The target is a GxxExxY protein from an unclassified Pedobacter, possibly a single domain of it.

Target sequence: MVLINIEMKIHRHLGKNLNAGLYKHAFEAELSDKAISFVANKQYDVNYNGVILNYKFHVDFLVEDDVLVIVKSSRQTLDAIETSVYQKLVTPKPKTVLIINFYEDLLQFKKIIIND

Starting nanobody binder, numbered sequentially along the chain: QVQLQESGGGLVQAGGSLKLSCTASGLVDSLVMMGWFRQIARKKREFVASITTFNNATNYLDSVKGRFIISRDDAKNTLYLQMNSLKPEDTAVYYCAASDIYSNPEDPSKYSYWGQGTQVTVSS

A model of the two together, with the target as the first chain:
């Protein structure tokens, strides 16, 4: 809840269709200002049949060990994003994934609940 | 995924009221936006009202403002549309819609899940 309000604030202040990095830095600043704990550029090990691969899966943010946040600023529609990747490859599993796109005049986001 | 079931439609005289219900089941915790649309035969589906699940922000078609009230009961996973001061022009099939994506609430293409519809008929 708080995270969506933060992203809406960022969208109102910065506007649409800027580099995704700018929105990521604004999000870091807002989280720090509100004393919300997070890990930026969170790395995950990939386990394939019991073997940890020599490959790291990266996501933009893990907030309070609970919510993955992915920041986009692109024409790609949110329904076209392969969200099963986050459900399959991320260990330990967070409870929620938020995918946020700053491309349009209205902020767009998708919420994914991960069960067990 | 998410299944939506409307109820509460029917025949009513002009000036009357109806309350529509839409019960959501399945992965309901993923929903961020819900709404009502209506369709008269041979016309495009028209936005009526929407509500967000994360802050209960509402939006209404101008012609229904002050007459229709959208609301949610989160505990029952139910969306409502209280329709007051009904006019013959409100006659339509009313559809419940929902999405796990927040975007333009007035655009029916932005809703992933739809009910089967309930008929509302307002006689003069």
């Amino acid at each position: 809840m708080v995270l969506i309000n933060i992203e809406m604030k960022i969208h109102r202040h910065l506007g649409k269709n800027l580099n995704a990095g700018l929105y990521k830095h604004a999000f870091e600043a807002e989280l720090s200002d509100k004393a919300i704990s997070f890990v930026a550029n969170k790395q995950y090990d990939v386990n394939y049949n019991g073997v940890i691969l020599n490959y790291k899966f990266h996501v933009d943010f893990l907030v309070e060990d609970d919510v993955l946040v992915i920041v986009k600023s692109s024409r790609q529609t949110l329904d076209a994003i392969e969200t099963s990747v986050y459900q399959k490859l991320v260990t330990p599993k967070p409870k929620t994934v938020l995918i946020i796109n700053f491309y349009e005049d209205l902020l767009q986001f998708k919420k994914i609940i991960i069960n067990d | 995924q998410v299944q939506l079931q409307e109820s509460g439609g029917g025949l009513v005289q002009a000036g009357g009221s109806l309350k529509l219900s839409c019960t959501a089941s399945g992965l309901v915790d993923s929903l961020v936006m819900m709404g009502w649309f209506r369709q008269i035969a041979r016309k495009k589906r028209e936005f009526v009202a929407s509500i967000t699940t994360f802050n209960n922000a509402t939006n209404y078609l101008d012609s229904v403002k002050g007459r229709f009230i959208i609301s949610r009961d989160d505990a029952k996973n139910t969306l409502y549309l209280q329709m007051n001061s009904l006019k013959p022009e409100d006659t339509a099939v009313y559809y419940c819609a929902a999405s796990d994506i927040y975007s333009n609430p007035e655009d029916p293409s932005k809703y992933s899940y739809w009910g089967q519809g309930t008929q509302v008929t307002v006689s003069s």

All structures and binding effects described here are predicted by computation, not measured.

## Candidate 1

What happens when the starting binder receives Asn55→Asp/Tyr102→Met?

Prediction: The pair is strongly disfavored by the calculation. Binder Tyr102, in CDR3, rests against target Met8, Leu106 and Phe109 and shares a backbone hydrogen bond with Phe109, while Asn55, in CDR2, only grazes target Met1. After the swaps, the binder cannot be placed reliably. Flexible methionine may be a poor substitute for a flat ring, though both swaps could contribute.

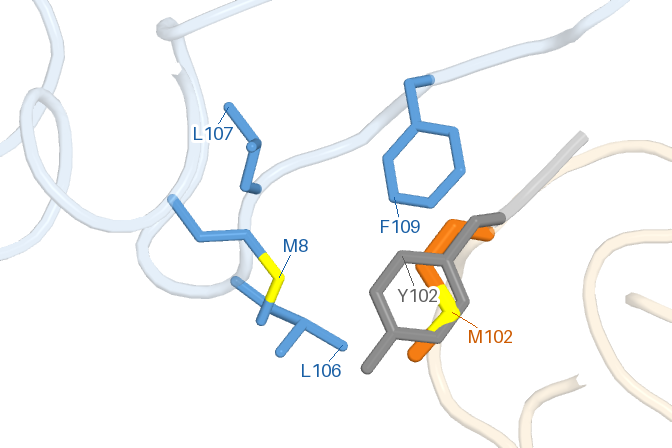
Tyr102→Met near target Met8, Leu106 and Phe109, with the old side chain gray, the new one orange and target residues blue. These views use one predicted model apiece and draw its polar contacts as dashes; the text goes by what most predictions agree on, which may be fewer bonds.

## Candidate 2

How does Asp29→Tyr/Ser30→Thr in CDR1 fare?

Prediction: This binder is much less likely to bind, by the model, and its position becomes uncertain. Both original residues only brush target Lys111 and Ile113. Such light contacts do not explain the loss, although the added bulk might crowd the loop.

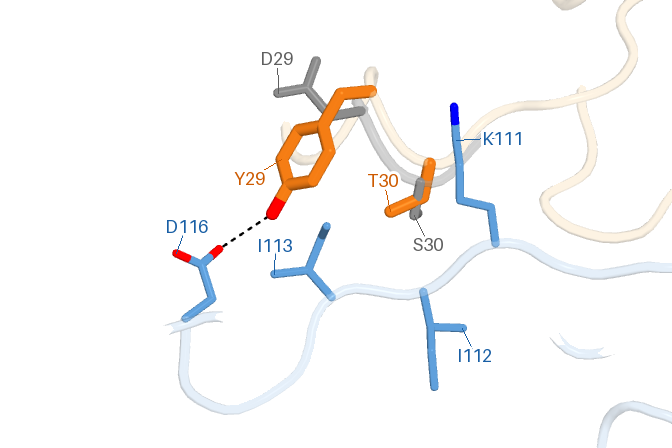
Asp29→Tyr/Ser30→Thr near target Lys111, Ile113 and Asp116.

## Candidate 3

What do the smaller CDR1 side chains of Asp29→Ser/Val32→Ala do?

Prediction: The result is far inferior by the score, with no dependable binding arrangement. Binder Asp29 has little contact to lose, but Val32 lies against target Phe109 and Lys111. Alanine may be too short to cover that surface.

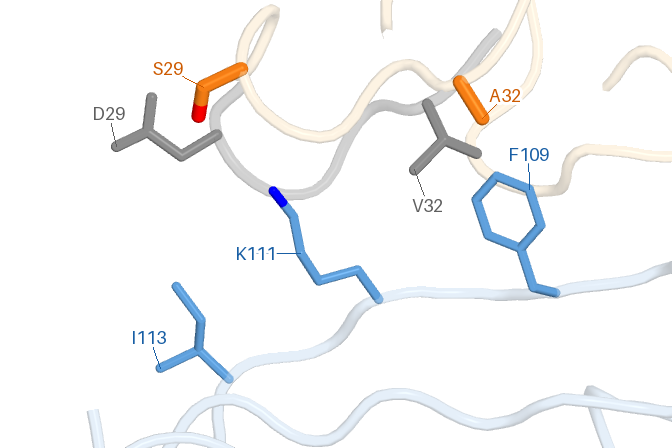
Asp29→Ser/Val32→Ala near target Phe109, Lys111 and Ile113.

## Candidate 4

How does the binder respond to Phe54→Ser/Ile101→Val?

Prediction: The calculation heavily disfavors it and finds no convincing complex. Binder Phe54, in CDR2, covers target Ile4, Met8 and Phe109, while Ile101, in CDR3, meets target Leu78, Asp79 and Lys110. Both swaps remove nonpolar surface, a plausible cause, but their effects cannot be separated.

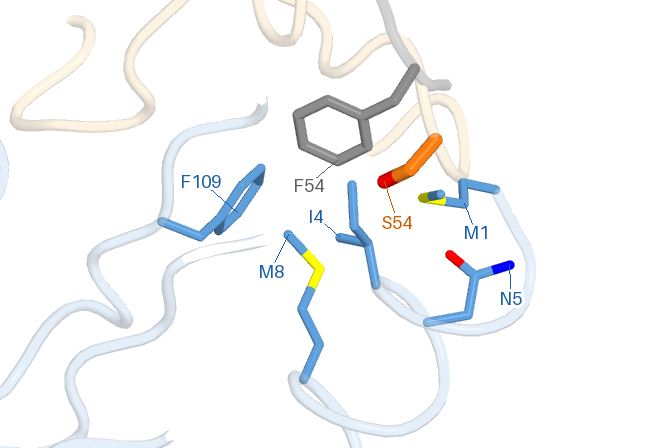
Phe54→Ser near target Ile4, Met8 and Phe109.

## Candidate 5

What comes of enlarging two side chains with Val32→Ile/Tyr102→Trp?

Prediction: Binding becomes far less likely, by the model. Binder Val32 and Tyr102 both touch target Phe109, and with their replacements no reliable placement emerges. The swaps keep the general chemistry, so one or both sites may be sensitive to size and shape.

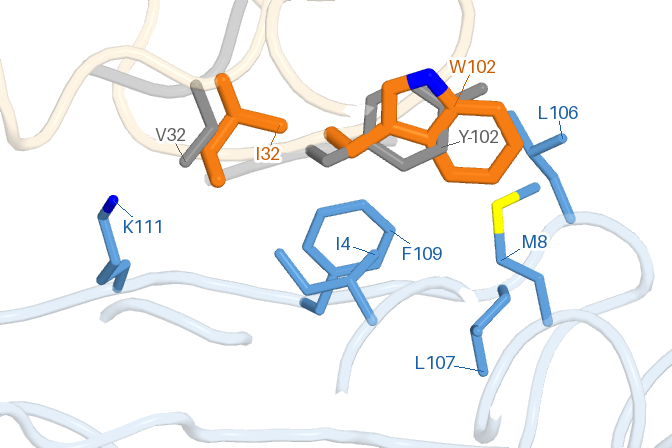
Val32→Ile/Tyr102→Trp near target Met8, Leu106, Phe109 and Lys111.

## Candidate 6

What is the effect of Tyr102→Ala/Pro105→Tyr in CDR3?

Prediction: By the score, this candidate is greatly inferior, and its docking is unresolved. Alanine removes the ring that spans target Met8, Leu106 and Phe109. Binder Pro105 only skims target Leu106, but replacing a rigid proline could also reshape the loop.

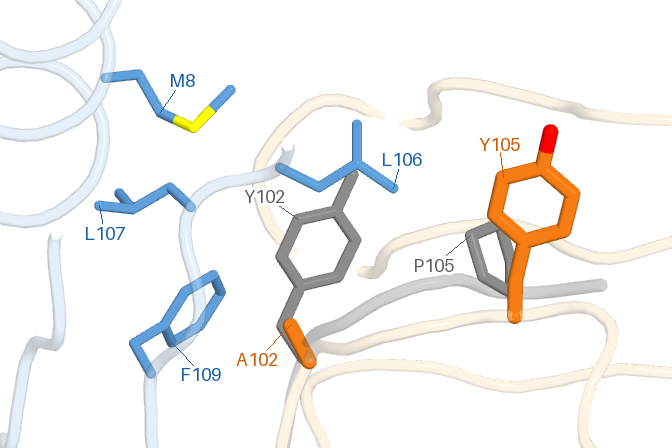
Tyr102→Ala/Pro105→Tyr near target Met8, Leu106 and Phe109.

## Candidate 7

Where does Ile101→Ala/Tyr102→Glu leave the binder?

Prediction: It is sharply disfavored by the calculation, with no trustworthy complex. Alanine shortens the side chain facing target Leu78, Asp79 and Lys110, and glutamate brings a charge to the site facing Met8, Leu106 and Phe109. Either could be costly, since charged groups give up water reluctantly and small ones leave gaps.

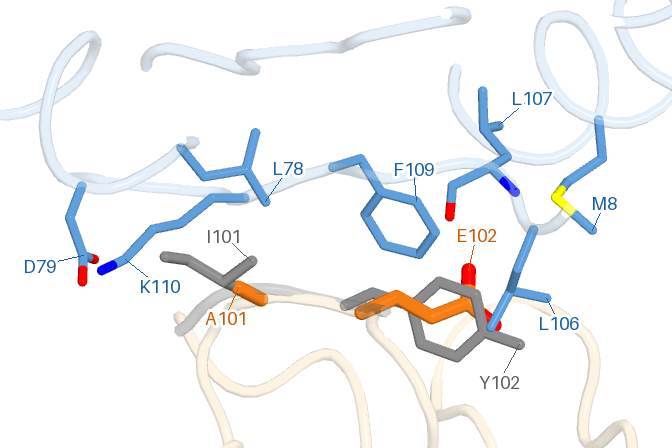
Ile101→Ala/Tyr102→Glu near target Met8, Leu78, Leu106, Phe109 and Lys110.

## Candidate 8

How does Thr52→Ser/Asp100→Asn compare with the starting binder?

Prediction: It is favored by the calculation and becomes the working design. Binder position 52, in CDR2, makes no lasting target contact with either residue. In CDR3, Asn100 keeps the backbone hydrogen bond that Asp100 makes with target Lys111 and adds another bond to that residue's backbone. An amide can donate a hydrogen bond where a carboxylate cannot, which may explain the gain, though the swap is not tested alone.

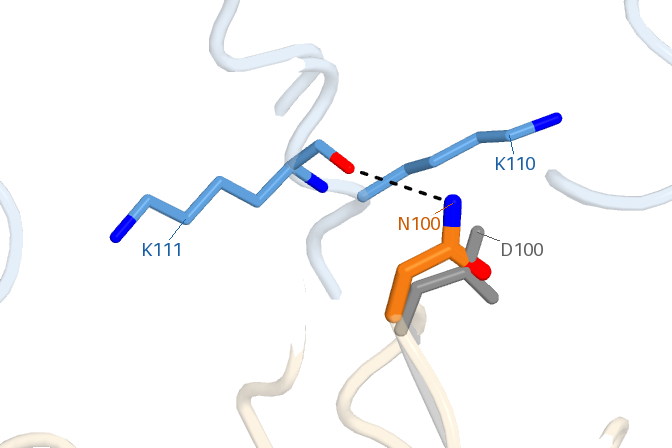
Asp100→Asn near target Lys110 and Lys111.

## Candidate 9

What does Asn55→Asp/Asn104→Phe do to the working design?

Prediction: The model rates it more likely to bind, and both swaps are carried forward. Neither asparagine has a steady contact in the preceding design. Now binder Phe104, in CDR3, lies against target Glu104 and Leu106, Asp55 grazes target Asn5, and binder Ser103 gains a hydrogen bond to target Gln108. The ring plausibly helps by covering exposed leucine. That Asp55 is accepted here also points toward Met102 as the problem in candidate 1.

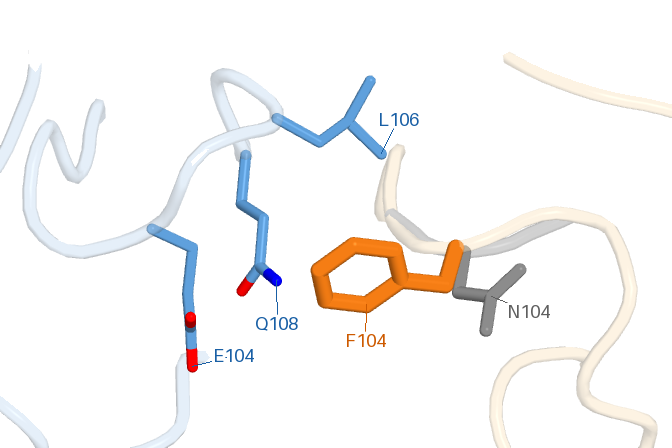
Binder Asn104→Phe near target Glu104, Leu106 and Gln108.

## Candidate 10

How do the two methionines of Val32→Met/Phe54→Met perform?

Prediction: They are far inferior to the working design by the score. Binder Met32 retains valine's contacts with target Phe109 and Lys111. Met54 reaches target Ile4 and Phe109 but loses phenylalanine's contacts with Met1 and Met8, and binder Tyr102 also loses Met8. This suggests that a broad ring at position 54 helps hold the nonpolar cluster together, although Met32 may share responsibility.

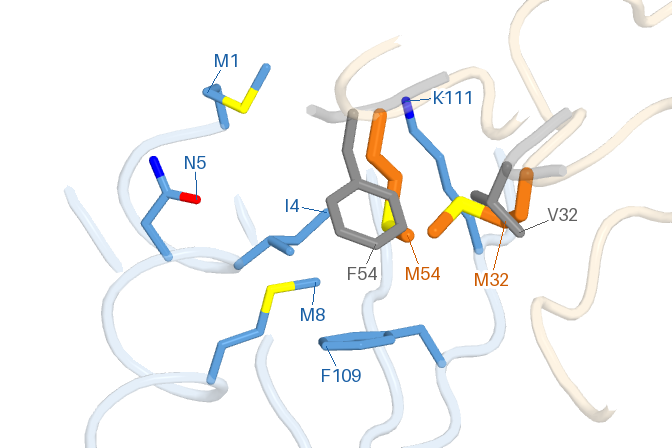
Val32→Met/Phe54→Met near target Met1, Ile4, Met8, Phe109 and Lys111.

## Candidate 11

What follows from Asp29→Ala/Glu106→Ala?

Prediction: This pair is superior by the score and joins the working design. Binder Ala29 keeps both interactions that Asp29 has by now, a backbone hydrogen bond to target Lys111 and contact with Ile113. Binder position 106, in CDR3, has no steady contact before or after. The contacts leave the gain unexplained, though a neutral methyl group may suit the neighboring isoleucine better.

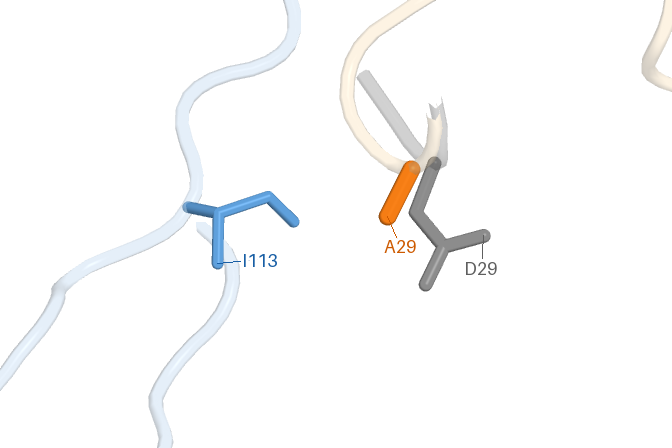
Asp29→Ala beside target Ile113.

## Candidate 12

What difference does Leu27→Ser/Phe54→Trp make?

Prediction: The candidate is about as likely to bind, by the model, so the working design stays. In CDR1, Ser27 trades leucine's faint contacts with target Ile113 and Asn115 for a hydrogen bond to Asp116. Binder Trp54 covers target Ile4, Met8 and Phe109 just as phenylalanine does. Either aromatic ring seems acceptable, although opposing effects of the two swaps could cancel.

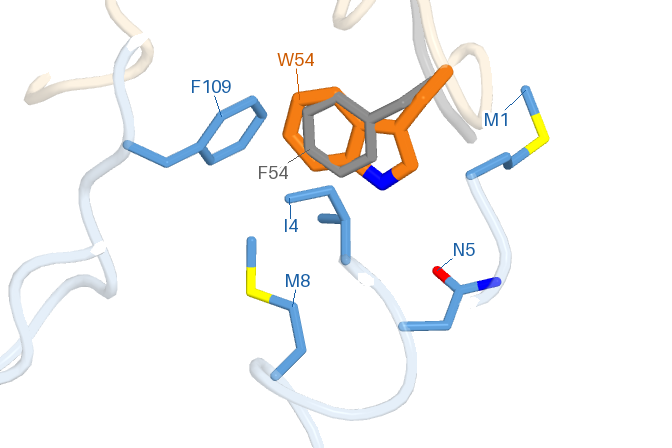
Phe54→Trp near target Ile4, Met8 and Phe109.

## Candidate 13

How is Tyr102→Leu/Ser103→Asp judged?

Prediction: The calculation disfavors it by a wide margin and cannot settle on a complex. Leucine is nonpolar but lacks the flat face that tyrosine offers target Met8, Leu106 and Phe109. Aspartate replaces a serine that touches and hydrogen bonds to target Gln108, so it could disturb that pairing as well.

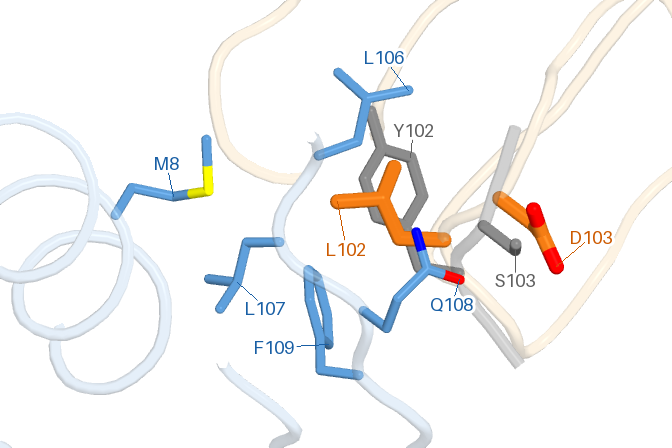
Tyr102→Leu/Ser103→Asp near target Met8, Leu106, Gln108 and Phe109.

## Candidate 14

What results from Val32→Phe/Phe104→Asn?

Prediction: The modelled likelihood of binding falls steeply, and the binder's placement becomes unreliable. Asn104 gives up the ring that meets target Leu106, but earlier designs dock with asparagine there. Suspicion therefore falls more on Phe32, which may be too bulky for valine's place against target Phe109 and Lys111.

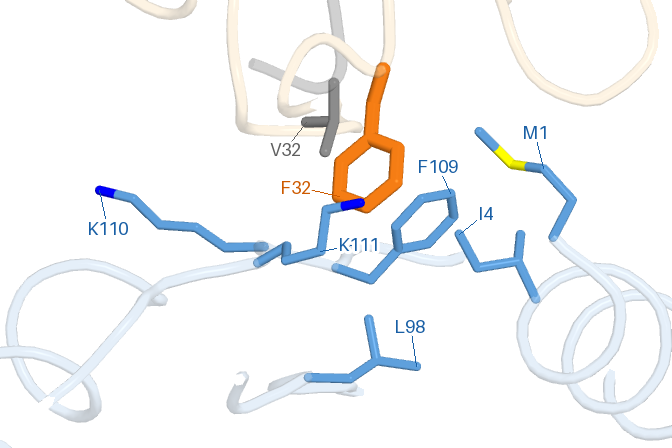
Val32→Phe near target Ile4, Phe109 and Lys111.

## Candidate 15

How do the acidic side chains of Asn100→Asp/Ile101→Glu fare?

Prediction: They are much inferior by the score, leaving no credible arrangement. Asp100 lacks the amide that likely supplies the extra bond to target Lys111, yet the starting binder docks with it. Glu101 is the likelier cause, since it replaces a nonpolar contact with target Leu78 and could repel Asp79, despite nearby Lys110.

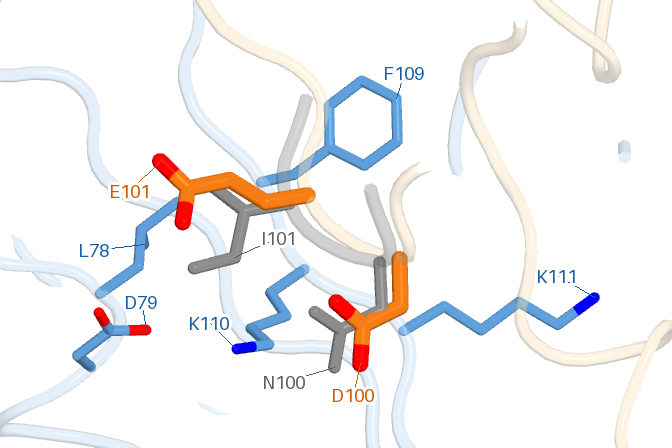
Asn100→Asp/Ile101→Glu near target Leu78, Asp79, Lys110 and Lys111.

## Candidate 16

What does Ser30→Gly/Phe104→Asp bring?

Prediction: This combination is strongly disfavored by the calculation. Binder Gly30 brushes target Lys111 and Ile113 as serine does. Asp104 only grazes the target Leu106 that phenylalanine covers, and binder Tyr102 loses contact with target Met8. Lost nonpolar coverage and a negative charge near target Glu104 may be responsible, though glycine could also loosen CDR1.

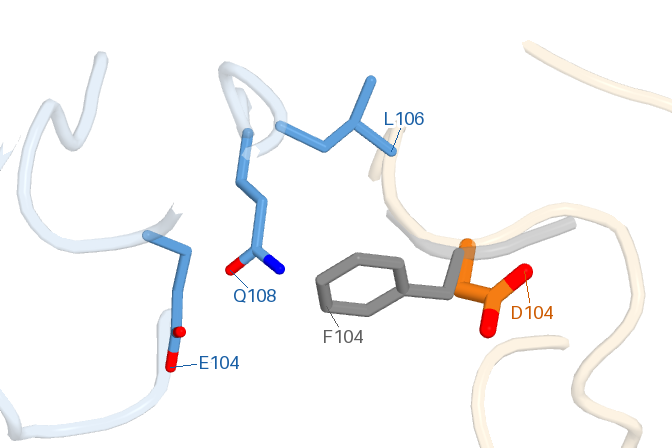
Binder Phe104→Asp near target Glu104, Leu106 and Gln108.

## What the target wants

The best design is candidate 11, carrying Asp29→Ala/Thr52→Ser/Asn55→Asp/Asp100→Asn/Asn104→Phe/Glu106→Ala. It is far superior to the starting binder by the score, and its interface is predicted with confidence.

Final sequence: QVQLQESGGGLVQAGGSLKLSCTASGLVASLVMMGWFRQIARKKREFVASISTFDNATNYLDSVKGRFIISRDDAKNTLYLQMNSLKPEDTAVYYCAASNIYSFPADPSKYSYWGQGTQVTVSS

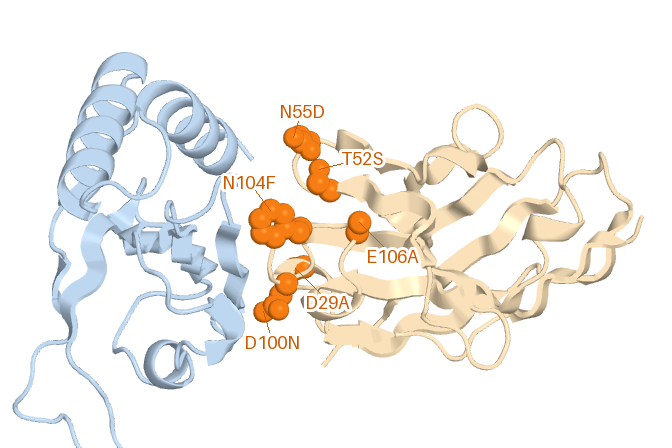
The whole final complex, with the target pale blue, the binder pale orange and side chains that differ from the start as orange spheres.

The predictions favor a binder whose CDR3 runs along the target strand spanning Gln108 to Lys111. Binder Asn100 and Tyr102 make backbone hydrogen bonds to it, with an extra bond from Asn100, and small, polar Ser103 bonds to Gln108. On either side, the favored design has nonpolar Ile101 against target Leu78 and aromatic Phe104 against target Leu106.

Around target Phe109, the predictions favor tyrosine at binder position 102, compact valine at 32, and phenylalanine or tryptophan at 54, which also covers target Ile4 and Met8. Small, neutral Ala29 sits well beside target Ile113.

The calculations argue against replacing binder Tyr102 or Val32, shrinking Ile101, removing the ring at 54, or putting acidic side chains at 101 through 104. Because every swap comes with a partner, these preferences remain inferences from pairs.